# Mutating an antibody Fv against a TolC family protein

The target was a TolC family protein from Gammaproteobacteria: ESSHRSVVQTVRSSFNNVNASISSINAYKQAVISAQSSLDEMEAGYQVGTRTIVDVLDATTTLYNAKRQLSDARYTYLINQLNIKSALGTLNQNDL

The starting Fv, with its heavy chain (HC) and light chain (LC) each numbered sequentially: VH: QVQLQESGPGLVKPSQTLSLTCSFSGFSFNNDFEGLGWIRQPSGKGLEWLAYISPRGRTFYNPSLKSRLTISKDTSKNQVSLKITSVTAADTAVYFCARAYSGYADYWGQGTLVTVSS VL: DIQMTQSTSSLSASVGDRVTITCRASQRIDNILAWYQQKPGKAVKLLIYYASNLQSGVPSRFSGSGSGTDYTLTISSLQQEDFATYFCQQRYYLPLTFGQGTKLEIK

Folding the sequences together gives this model.
């Protein structure tokens, strides 16, 4: 009874975590797109002499961080899916 | 270990296209900070930067030669190539490829001599 | 274009000497400057990056300093293997430009 309620609460929390991770992935995809566009602008300025290598390196670092955040969000999504699978396995065992 | 090796034709006739290849090992273009460039040195003279290609494939050219230069990469072969069209005796030089880490050429090849002569 | 000027093209020195090689940029380059060593038959070697940072594997007798437009490479106690040509380079603006070089010769 108490163990069954705890497993159900774990499943609900895990499902909410999956939904949050989907939202994070979408936000970081947009951040990567924006950072890529900024880097393209800085590189174009560098070629024609209106921007410095510092501008290019700063934009490159921003893009790298956005890509890393997207990668972390995708990893978190995968972990959250595995947690749901594990919790569902426990719930099925407790039903009988 | 980072290694760079230039290869080229040795001798090229005026008005022809000079093609150079840099084969590399010990790193890949899978980070955003490492790229490859070409520098040349005529005998007994200073160094002249020609071109650079970034890890994302963005190309940069010396404006004084831009109309004659094409840099490209083939990451599946770990190669970067440079073409120089319409060569003259002034293009006779030792040609180096170099890796640029955060904007500085931290590894250079040994260089390959190209002579433009009739 | 940013011109890099090494006012001394050739410098004679003896083993054990303290040697200073200078480089002037035609405009400010925010310390985005490197020093390279070139010996005949060998690959060019990065010594100093960002004006003063010693590249890994380079002996501590090498040091770089300067800011704005004026930069120096110093060898505190010259060794036999240090006889070479030294180039400065800026990457602050394209095109990338090098100094004309300073050849360090045995006195």
């Amino acid at each position: 009874e108490s163990s069954h309620r705890s497993v159900v609460q774990t499943v609900r929390s895990s499902f909410n975590n999956v939904n949050a991770s989907i939202s994070s992935i979408n936000a970081y995809k947009q951040a990567v797109i924006s950072a890529q566009s900024s880097l393209d602008e800085m590189e174009a300025g560098y070629q024609v002499g209106t921007r410095t290598i510092v501008d290019v390196l700063d934009a490159t670092t921003t893009l790298y961080n956005a890509k890393r955040q997207l990668s972390d969000a995708r990893y978190t999504y995968l972990i959250n899916q595995l947690n749901i699978k594990s919790a569902l396995g426990t719930l099925n065992q407790n039903d009988l | 270990q980072v290694q760079l090796q230039e290869s080229g034709p040795g001798l090229v006739k005026p008005s022809q296209t000079l093609s150079l290849t840099c084969s590399f090992s010990g790193f890949s273009f899978n980070n955003d900070f490492e790229g490859l460039g070409w520098i040349r040195q005529p005998s007994g003279k200073g160094l002249e930067w020609l071109a650079y290609i970034s890890p994302r494939g963005r190309t940069f050219y010396n404006p004084s030669l831009k109309s004659r230069l094409t840099i490209s990469k083939d990451t599946s072969k770990n190669q970067v190539s440079l073409k120089i069209t319409s060569v003259t005796a002034a293009d006779t030089a030792v040609y180096f490829c170099a890796r640029a880490y955060s904007g500085y050429a931290d590894y250079w090849g040994q260089g390959t001599l190209v002579t433009v002569s009739s | 274009d940013i011109q890099m000027t090494q006012s001394t093209s050739s410098l004679s020195a003896s083993v054990g000497d303290r040697v200073t090689i200078t480089c002037r940029a035609s405009q400010r380059i925010d310390n985005i400057l490197a020093w390279y060593q070139q010996k005949p038959g060998k690959a060019v070697k990065l010594l100093i990056y960002y004006a003063s940072n010693l590249q890994s594997g380079v002996p501590s007798r090498f040091s770089g300093s300067g800011s704005g437009t004026d930069y120096t490479l110093t060898i505190s106690s010259l060794q036999q293997e240090d006889f070479a040509t030294y180039f400065c380079q800026q990457r602050y603006y394209l095109p990338l430009t090098f100094g004309q070089g300073t050849k360090l010769e045995i006195k």

All structures and changes in binding described here were computed predictions, and none was checked by experiment.

## Mutant 1: HC Asp32Ile and HC Arg58Tyr

Combining HC Asp32Ile with HC Arg58Tyr was predicted to be very harmful relative to the starting Fv. Asp32 in CDR-H1 had formed a salt bridge with target Lys67, while Arg58 in CDR-H2 had rested against target Glu43 and Ala44. The mutant could not be placed reliably on the target, and neither mutation could be blamed individually.

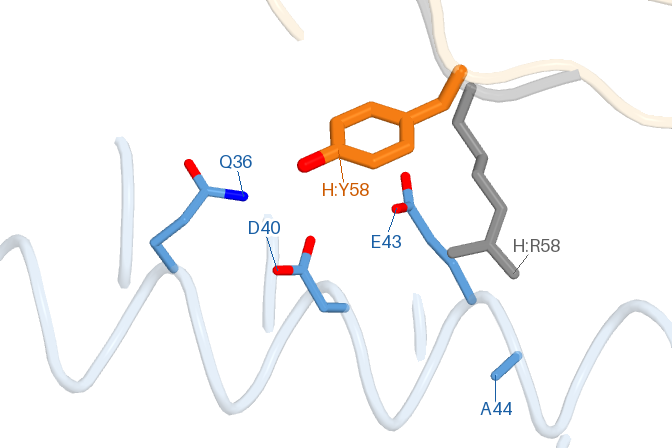
HC Arg58Tyr overlaid on the starting pose near target Gln36, Asp40, Glu43 and Ala44, with the old side chain gray, the new one orange and target residues blue. Throughout, dashed lines are the polar contacts of just the one model drawn; the text goes by what most predictions agree on, which may be fewer bonds.

## Mutant 2: LC Ile32Tyr

LC Ile32Tyr was predicted to do severe harm. This CDR-L1 isoleucine had made a hydrophobic contact with target Ile53. No dependable pose emerged with tyrosine, perhaps because its larger, rigid ring did not fit the same space.

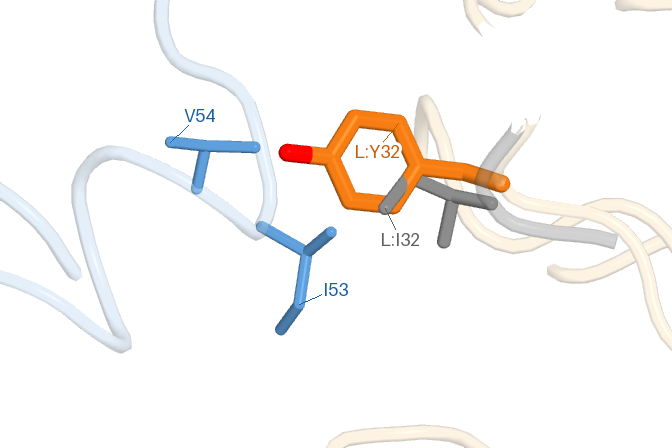
LC Ile32Tyr overlaid on the starting pose, beside target Ile53 and Val54.

## Mutant 3: HC Arg58Phe and LC Tyr93Arg

The prediction for HC Arg58Phe with LC Tyr93Arg was strongly harmful. HC Arg58 had touched target Glu43 and Ala44, and Tyr93 in CDR-L3 had covered target loop residues Gly49, Arg51 and Thr52. The mutant's binding mode was uncertain, and either mutation could have been responsible.

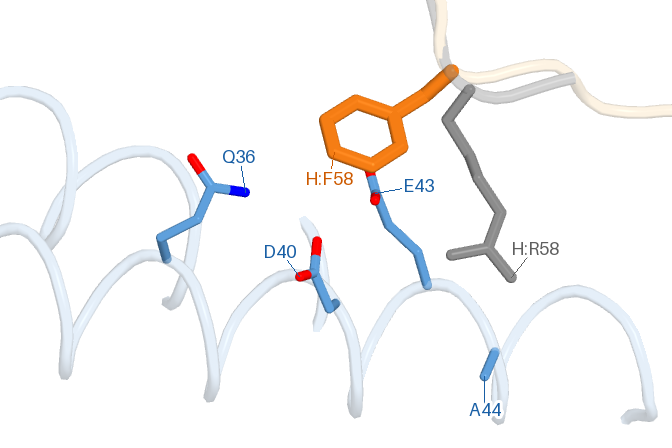
HC Arg58Phe superimposed on the starting pose, with target Gln36, Asp40, Glu43 and Ala44.

## Mutant 4: HC Asp32Met

On its own, HC Asp32Met was predicted to be very harmful. Methionine has no charge with which to replace the salt bridge to target Lys67, and no convincing complex was obtained. This suggested that the carboxylate mattered, and that its loss might also have accounted for mutant 1.

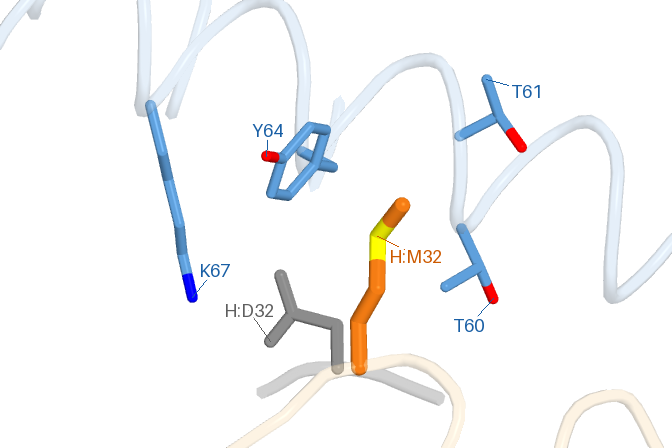
HC Asp32Met laid over the starting pose, with target Thr60, Thr61, Tyr64 and Lys67.

## Mutant 5: HC Arg58Thr

HC Arg58Thr was predicted to be helpful. Despite its positive charge, the arginine had only leaned on target Glu43 and Ala44, without a salt bridge. Threonine stayed against Glu43 and added a hydrogen bond to it, so a short side chain with a well-placed hydroxyl seemed to suit this spot. The mutant replaced the starting Fv as the current lead.

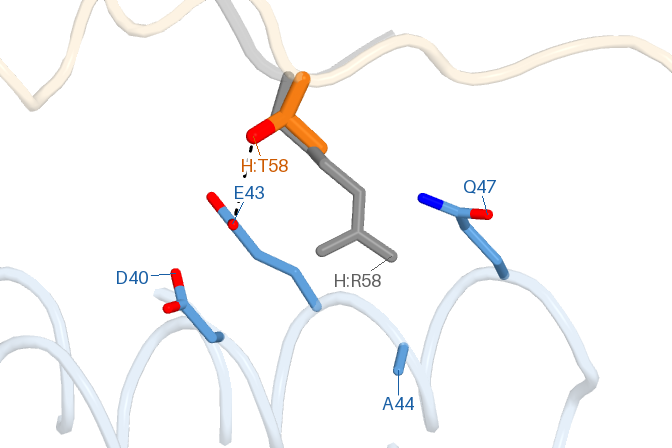
HC Arg58Thr with target Asp40, Glu43, Ala44 and Gln47.

## Mutant 6: HC Phe60His and LC Tyr92Ala

Together, HC Phe60His and LC Tyr92Ala were predicted to harm the current lead badly. Phe60 in CDR-H2 had lain against target Glu43, Tyr46 and Gln47. Tyr92 in CDR-L3 had contacted target Thr52 and Val54, with a backbone-to-backbone hydrogen bond to Ile53. Making one ring more polar and deleting the other plausibly weakened packing, but there was no reliable structure to show this.

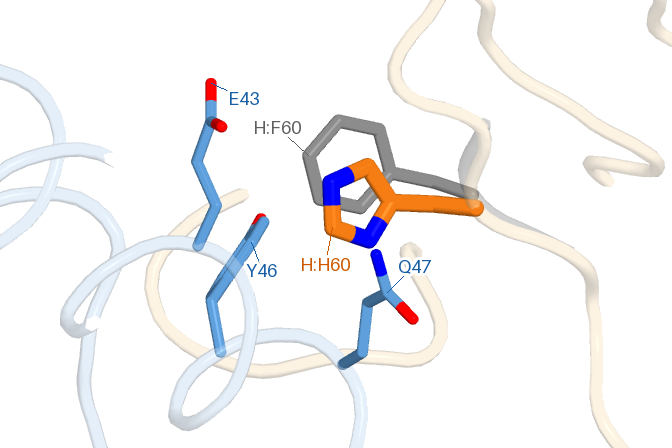
HC Phe60His overlaid on the current lead's pose, with target Glu43, Tyr46 and Gln47.

## Mutant 7: HC Ser102Arg and LC Arg91Ser

A helpful effect was predicted for HC Ser102Arg with LC Arg91Ser. In CDR-H3, Ser102 had only grazed target Leu57, whereas the longer arginine settled against it, presumably using its hydrocarbon stem. In CDR-L3, Ser91 gave up the old arginine's contact with target Ile53 but kept the backbone hydrogen bond to target Tyr46. LC Tyr93 also gained contact with target Gly49. The credit could not be divided, and both mutations joined HC Thr58 in the current lead.

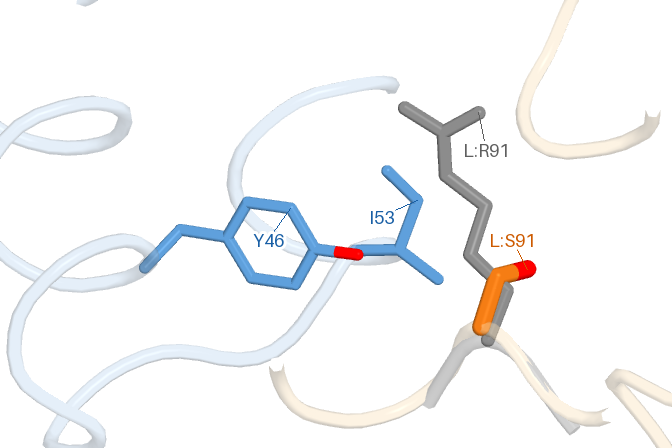
LC Arg91Ser beside target Tyr46 and Ile53.

## Mutant 8: LC Leu94Lys

LC Leu94Lys was predicted to be highly harmful. Locally, this CDR-L3 lysine preserved leucine's contacts with target Tyr46 and Gln47 and even added a hydrogen bond to Gln47. However, the Fv shifted: HC Asp32 lost its salt bridge to target Lys67, and HC Phe33 came away from target Leu57 and Thr60. Losses elsewhere apparently outweighed the new bond, a reason to inspect the whole interface after any mutation.

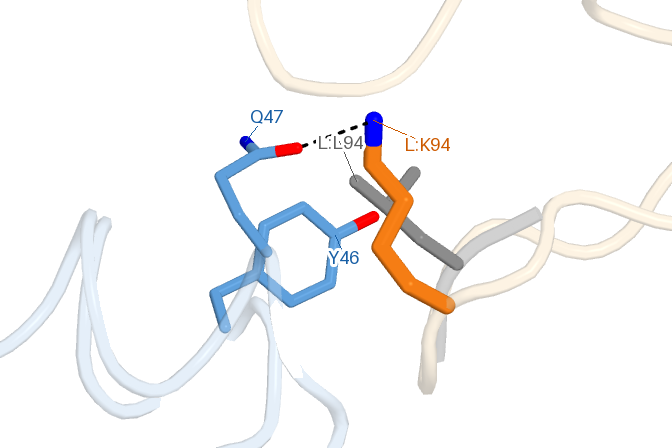
LC Leu94Lys beside target Tyr46 and Gln47.

## Mutant 9: LC Tyr92Lys and LC Leu94Lys

Pairing LC Tyr92Lys with LC Leu94Lys was also predicted to be very harmful. Charged, flexible side chains replaced the ring next to target Thr52 and Val54 and the leucine next to target Tyr46 and Gln47, and the pose became uncertain. Since Leu94Lys had sufficed for a large predicted loss, this said little about Tyr92Lys.

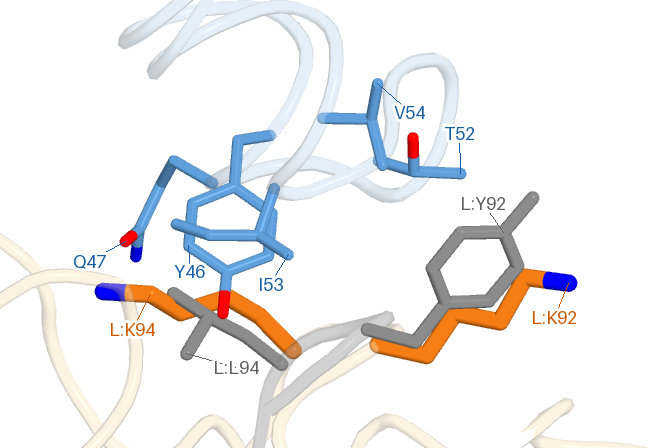
LC Tyr92Lys and LC Leu94Lys with target Tyr46, Gln47, Thr52, Ile53 and Val54.

## Mutant 10: LC Ser91Trp and LC Tyr93Asn

Severe harm was predicted when LC Ser91Trp accompanied LC Tyr93Asn. Ser91 had bonded through its backbone to target Tyr46, and Tyr93 had lain across target Gly49, Arg51 and Thr52. Tryptophan may have crowded the site, or asparagine may have covered too little of the target loop. Without a trustworthy pose, the cause stayed open.

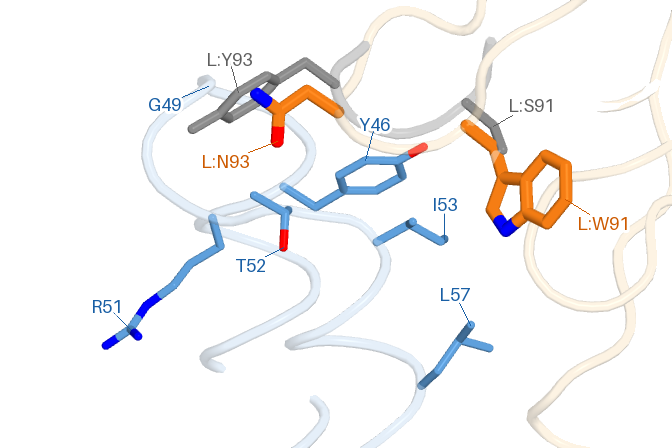
LC Ser91Trp and LC Tyr93Asn overlaid on the current lead's pose, with target Tyr46, Gly49, Arg51, Thr52, Ile53 and Leu57.

## Mutant 11: HC Thr58Arg and LC Leu94Ser

HC Thr58Arg with LC Leu94Ser was predicted to be harmless, about level with the current lead. Arginine regained contact with target Ala44 but lost the hydrogen bond to Glu43, while serine touched target Tyr46 and no longer Gln47. These contacts did not explain why undoing a helpful mutation cost nothing overall. Neither mutation was carried forward.

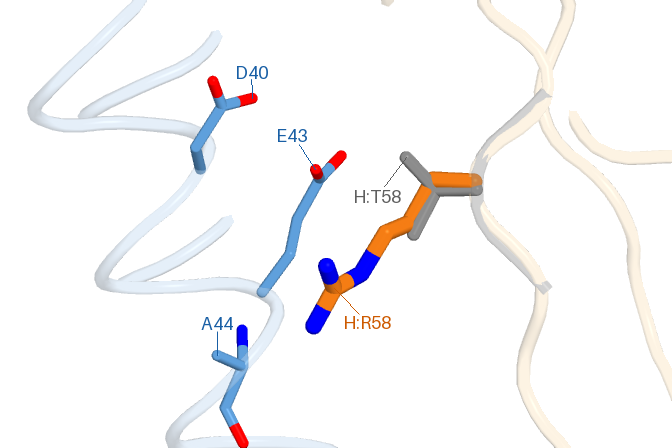
HC Thr58Arg with target Asp40, Glu43 and Ala44.

## Mutant 12: HC Phe60Tyr and LC Ile32Arg

The combination of HC Phe60Tyr and LC Ile32Arg was predicted to be strongly harmful. It added a hydroxyl to the ring facing target Glu43 and Tyr46, and put a charge where isoleucine had met target Ile53. A charge beside that hydrophobic residue was a plausible liability, but no firm pose emerged and its effect was not isolated.

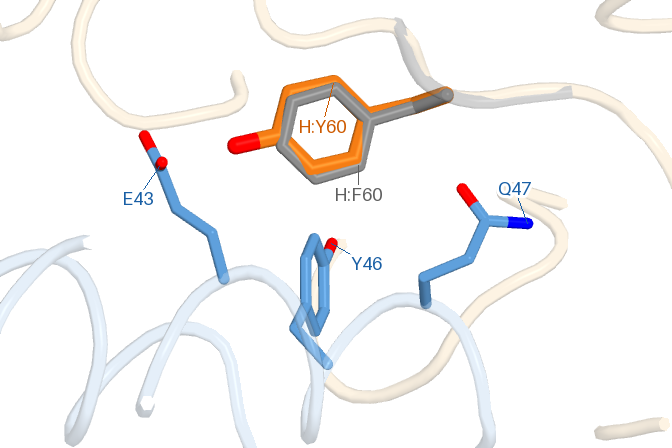
HC Phe60Tyr superimposed on the current lead's pose, with target Glu43, Tyr46 and Gln47.

## Mutant 13: LC Tyr93Arg

By itself, LC Tyr93Arg was predicted to be very harmful. The flat ring against target Gly49, Arg51 and Thr52 was gone, and the Fv had no well-defined placement. Lost packing and repulsion from target Arg51 were both possible causes. This mutation could therefore have explained mutant 3 without any harm from HC Arg58Phe.

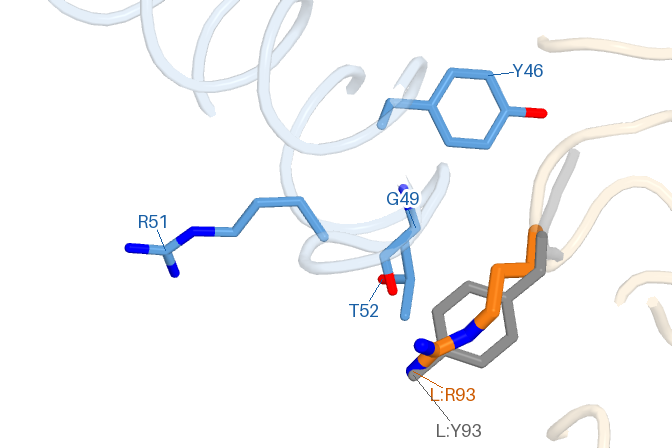
LC Tyr93Arg laid over the current lead's pose, with target Tyr46, Gly49, Arg51 and Thr52.

## Mutant 14: HC Phe33Tyr and LC Leu94Lys

For HC Phe33Tyr with LC Leu94Lys, the predicted harm was large. Phe33 in CDR-H1 had nestled against Leu57, Thr60, Thr61 and Tyr64 on a target helix, and LC Leu94 against target Tyr46 and Gln47. The new contacts could not be modelled reliably, and the presence of Leu94Lys prevented any verdict on Phe33Tyr.

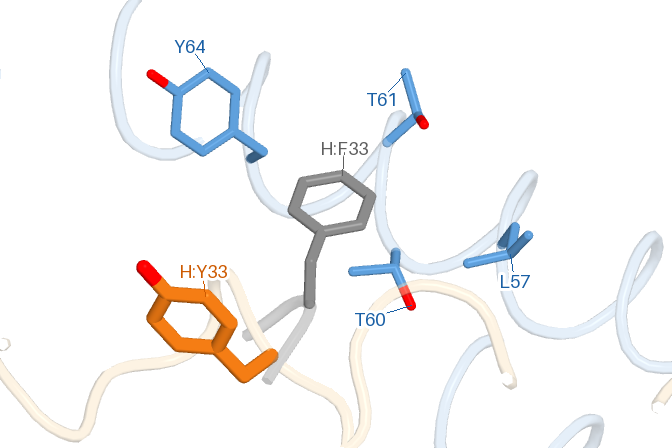
HC Phe33Tyr overlaid on the current lead's pose, with target Leu57, Thr60, Thr61 and Tyr64.

## Mutant 15: HC Phe33Val and HC Phe60Tyr

HC Phe33Val plus HC Phe60Tyr was predicted to be highly harmful. Valine made no lasting contact with the helix that phenylalanine had covered, and Tyr60 touched target Tyr46 and Gln47 instead of Glu43 and Tyr46. The backbone hydrogen bond to target Gln47 passed from HC Tyr61 to HC Thr59, LC Leu94 left Gln47, and HC Asp32 lost its salt bridge to target Lys67. Valine was probably too short, although Tyr60 may have contributed.

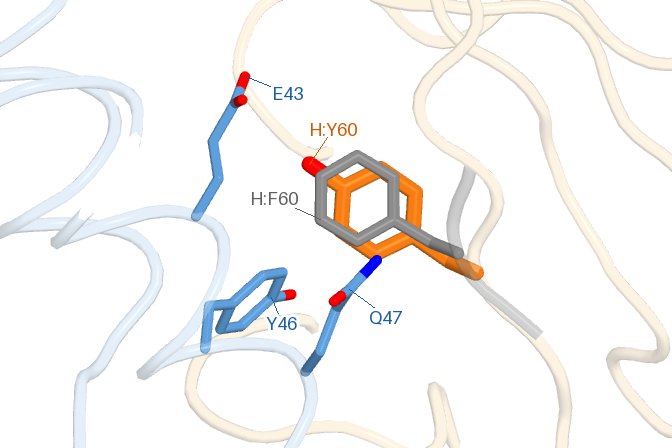
HC Phe60Tyr with target Glu43, Tyr46 and Gln47.

## Mutant 16: HC Gly35Arg and HC Thr59Arg

Introducing HC Gly35Arg and HC Thr59Arg was predicted to be helpful. Gly35 in CDR-H1 had made no stable contact, whereas arginine reached target Glu43 and formed a salt bridge. In CDR-H2, Thr59 had only brushed target Gln47, and Arg59 hydrogen-bonded to it through the backbone. Meanwhile, Gln47 lost its bond to the HC Tyr61 backbone and its contact with LC Leu94. The salt bridge was an attractive explanation, but neither mutation was tried alone. Both entered the current lead.

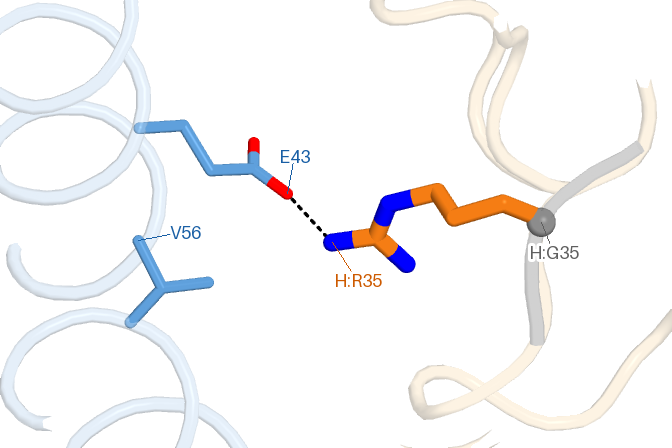
HC Gly35Arg with target Glu43 and Val56.

## Mutant 17: HC Thr58Tyr and LC Ser91Tyr

HC Thr58Tyr with LC Ser91Tyr was predicted to be harmless but no improvement. HC Tyr58 lay against target Glu43 and Ala44, exchanging the hydrogen bond to Glu43 for one to the Ala44 backbone. LC Tyr91 kept the backbone bond to target Tyr46 and added contact with Ile53. At target Gln47, HC Tyr61 and LC Leu94 took over from HC Arg59 and HC Phe60, while LC Tyr92 left target Val54. Gains and losses seemed to cancel, and the current lead was retained.

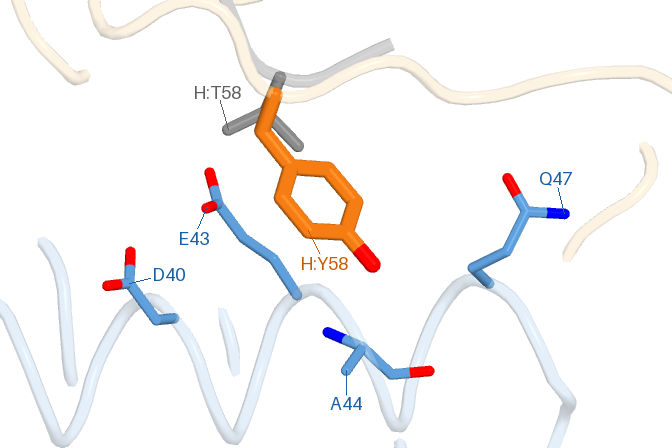
HC Thr58Tyr with target Asp40, Glu43, Ala44 and Gln47.

## The resulting Fv

The best design was mutant 16, carrying HC Gly35Arg, Arg58Thr, Thr59Arg and Ser102Arg together with LC Arg91Ser. It was predicted to be far better than the starting Fv, with moderate confidence in the modelled interface.

Its sequence: VH: QVQLQESGPGLVKPSQTLSLTCSFSGFSFNNDFERLGWIRQPSGKGLEWLAYISPRGTRFYNPSLKSRLTISKDTSKNQVSLKITSVTAADTAVYFCARAYRGYADYWGQGTLVTVSS VL: DIQMTQSTSSLSASVGDRVTITCRASQRIDNILAWYQQKPGKAVKLLIYYASNLQSGVPSRFSGSGSGTDYTLTISSLQQEDFATYFCQQSYYLPLTFGQGTKLEIK

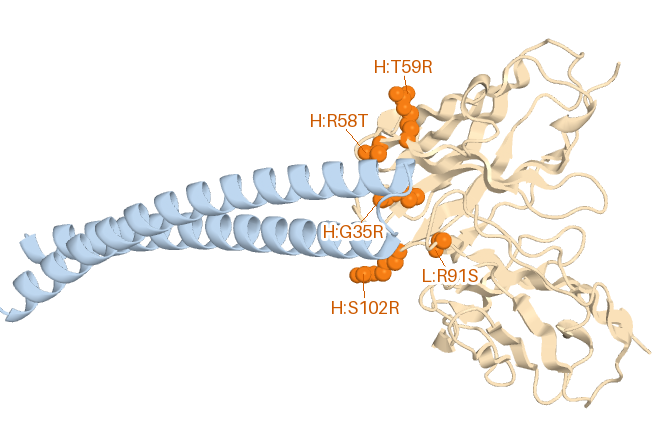
The whole final complex, with the target pale blue, the Fv pale orange and side chains that differ from the start as orange spheres.

## What this target wants from a binder

The predictions favored complementary charges: HC Asp32 opposite target Lys67, HC Arg56 opposite target Asp40 and Glu43, and HC Arg35 also at Glu43. Threonine at HC 58 added a hydrogen bond to that glutamate, although arginine and tyrosine were each tolerated in a double mutant.

They also favored aromatic and hydrophobic cover. HC Phe33 lay on the target helix around Leu57 and Thr60, HC Phe60 and LC Leu94 by target Tyr46, LC Tyr92 and Tyr93 around target Thr52, and LC Ile32 against target Ile53. The long HC Arg102 added packing at target Leu57. HC 59 and LC 91 bonded through their backbones, which may leave more freedom in side chain choice.

The clearest mutations to avoid were those predicted to be harmful alone: removing the charge of HC Asp32, enlarging LC Ile32 to tyrosine, or placing a positive charge at LC 93 or 94. Replacing HC Phe33, HC Phe60 or LC Tyr92 was also disfavored, though only on the evidence of double mutants.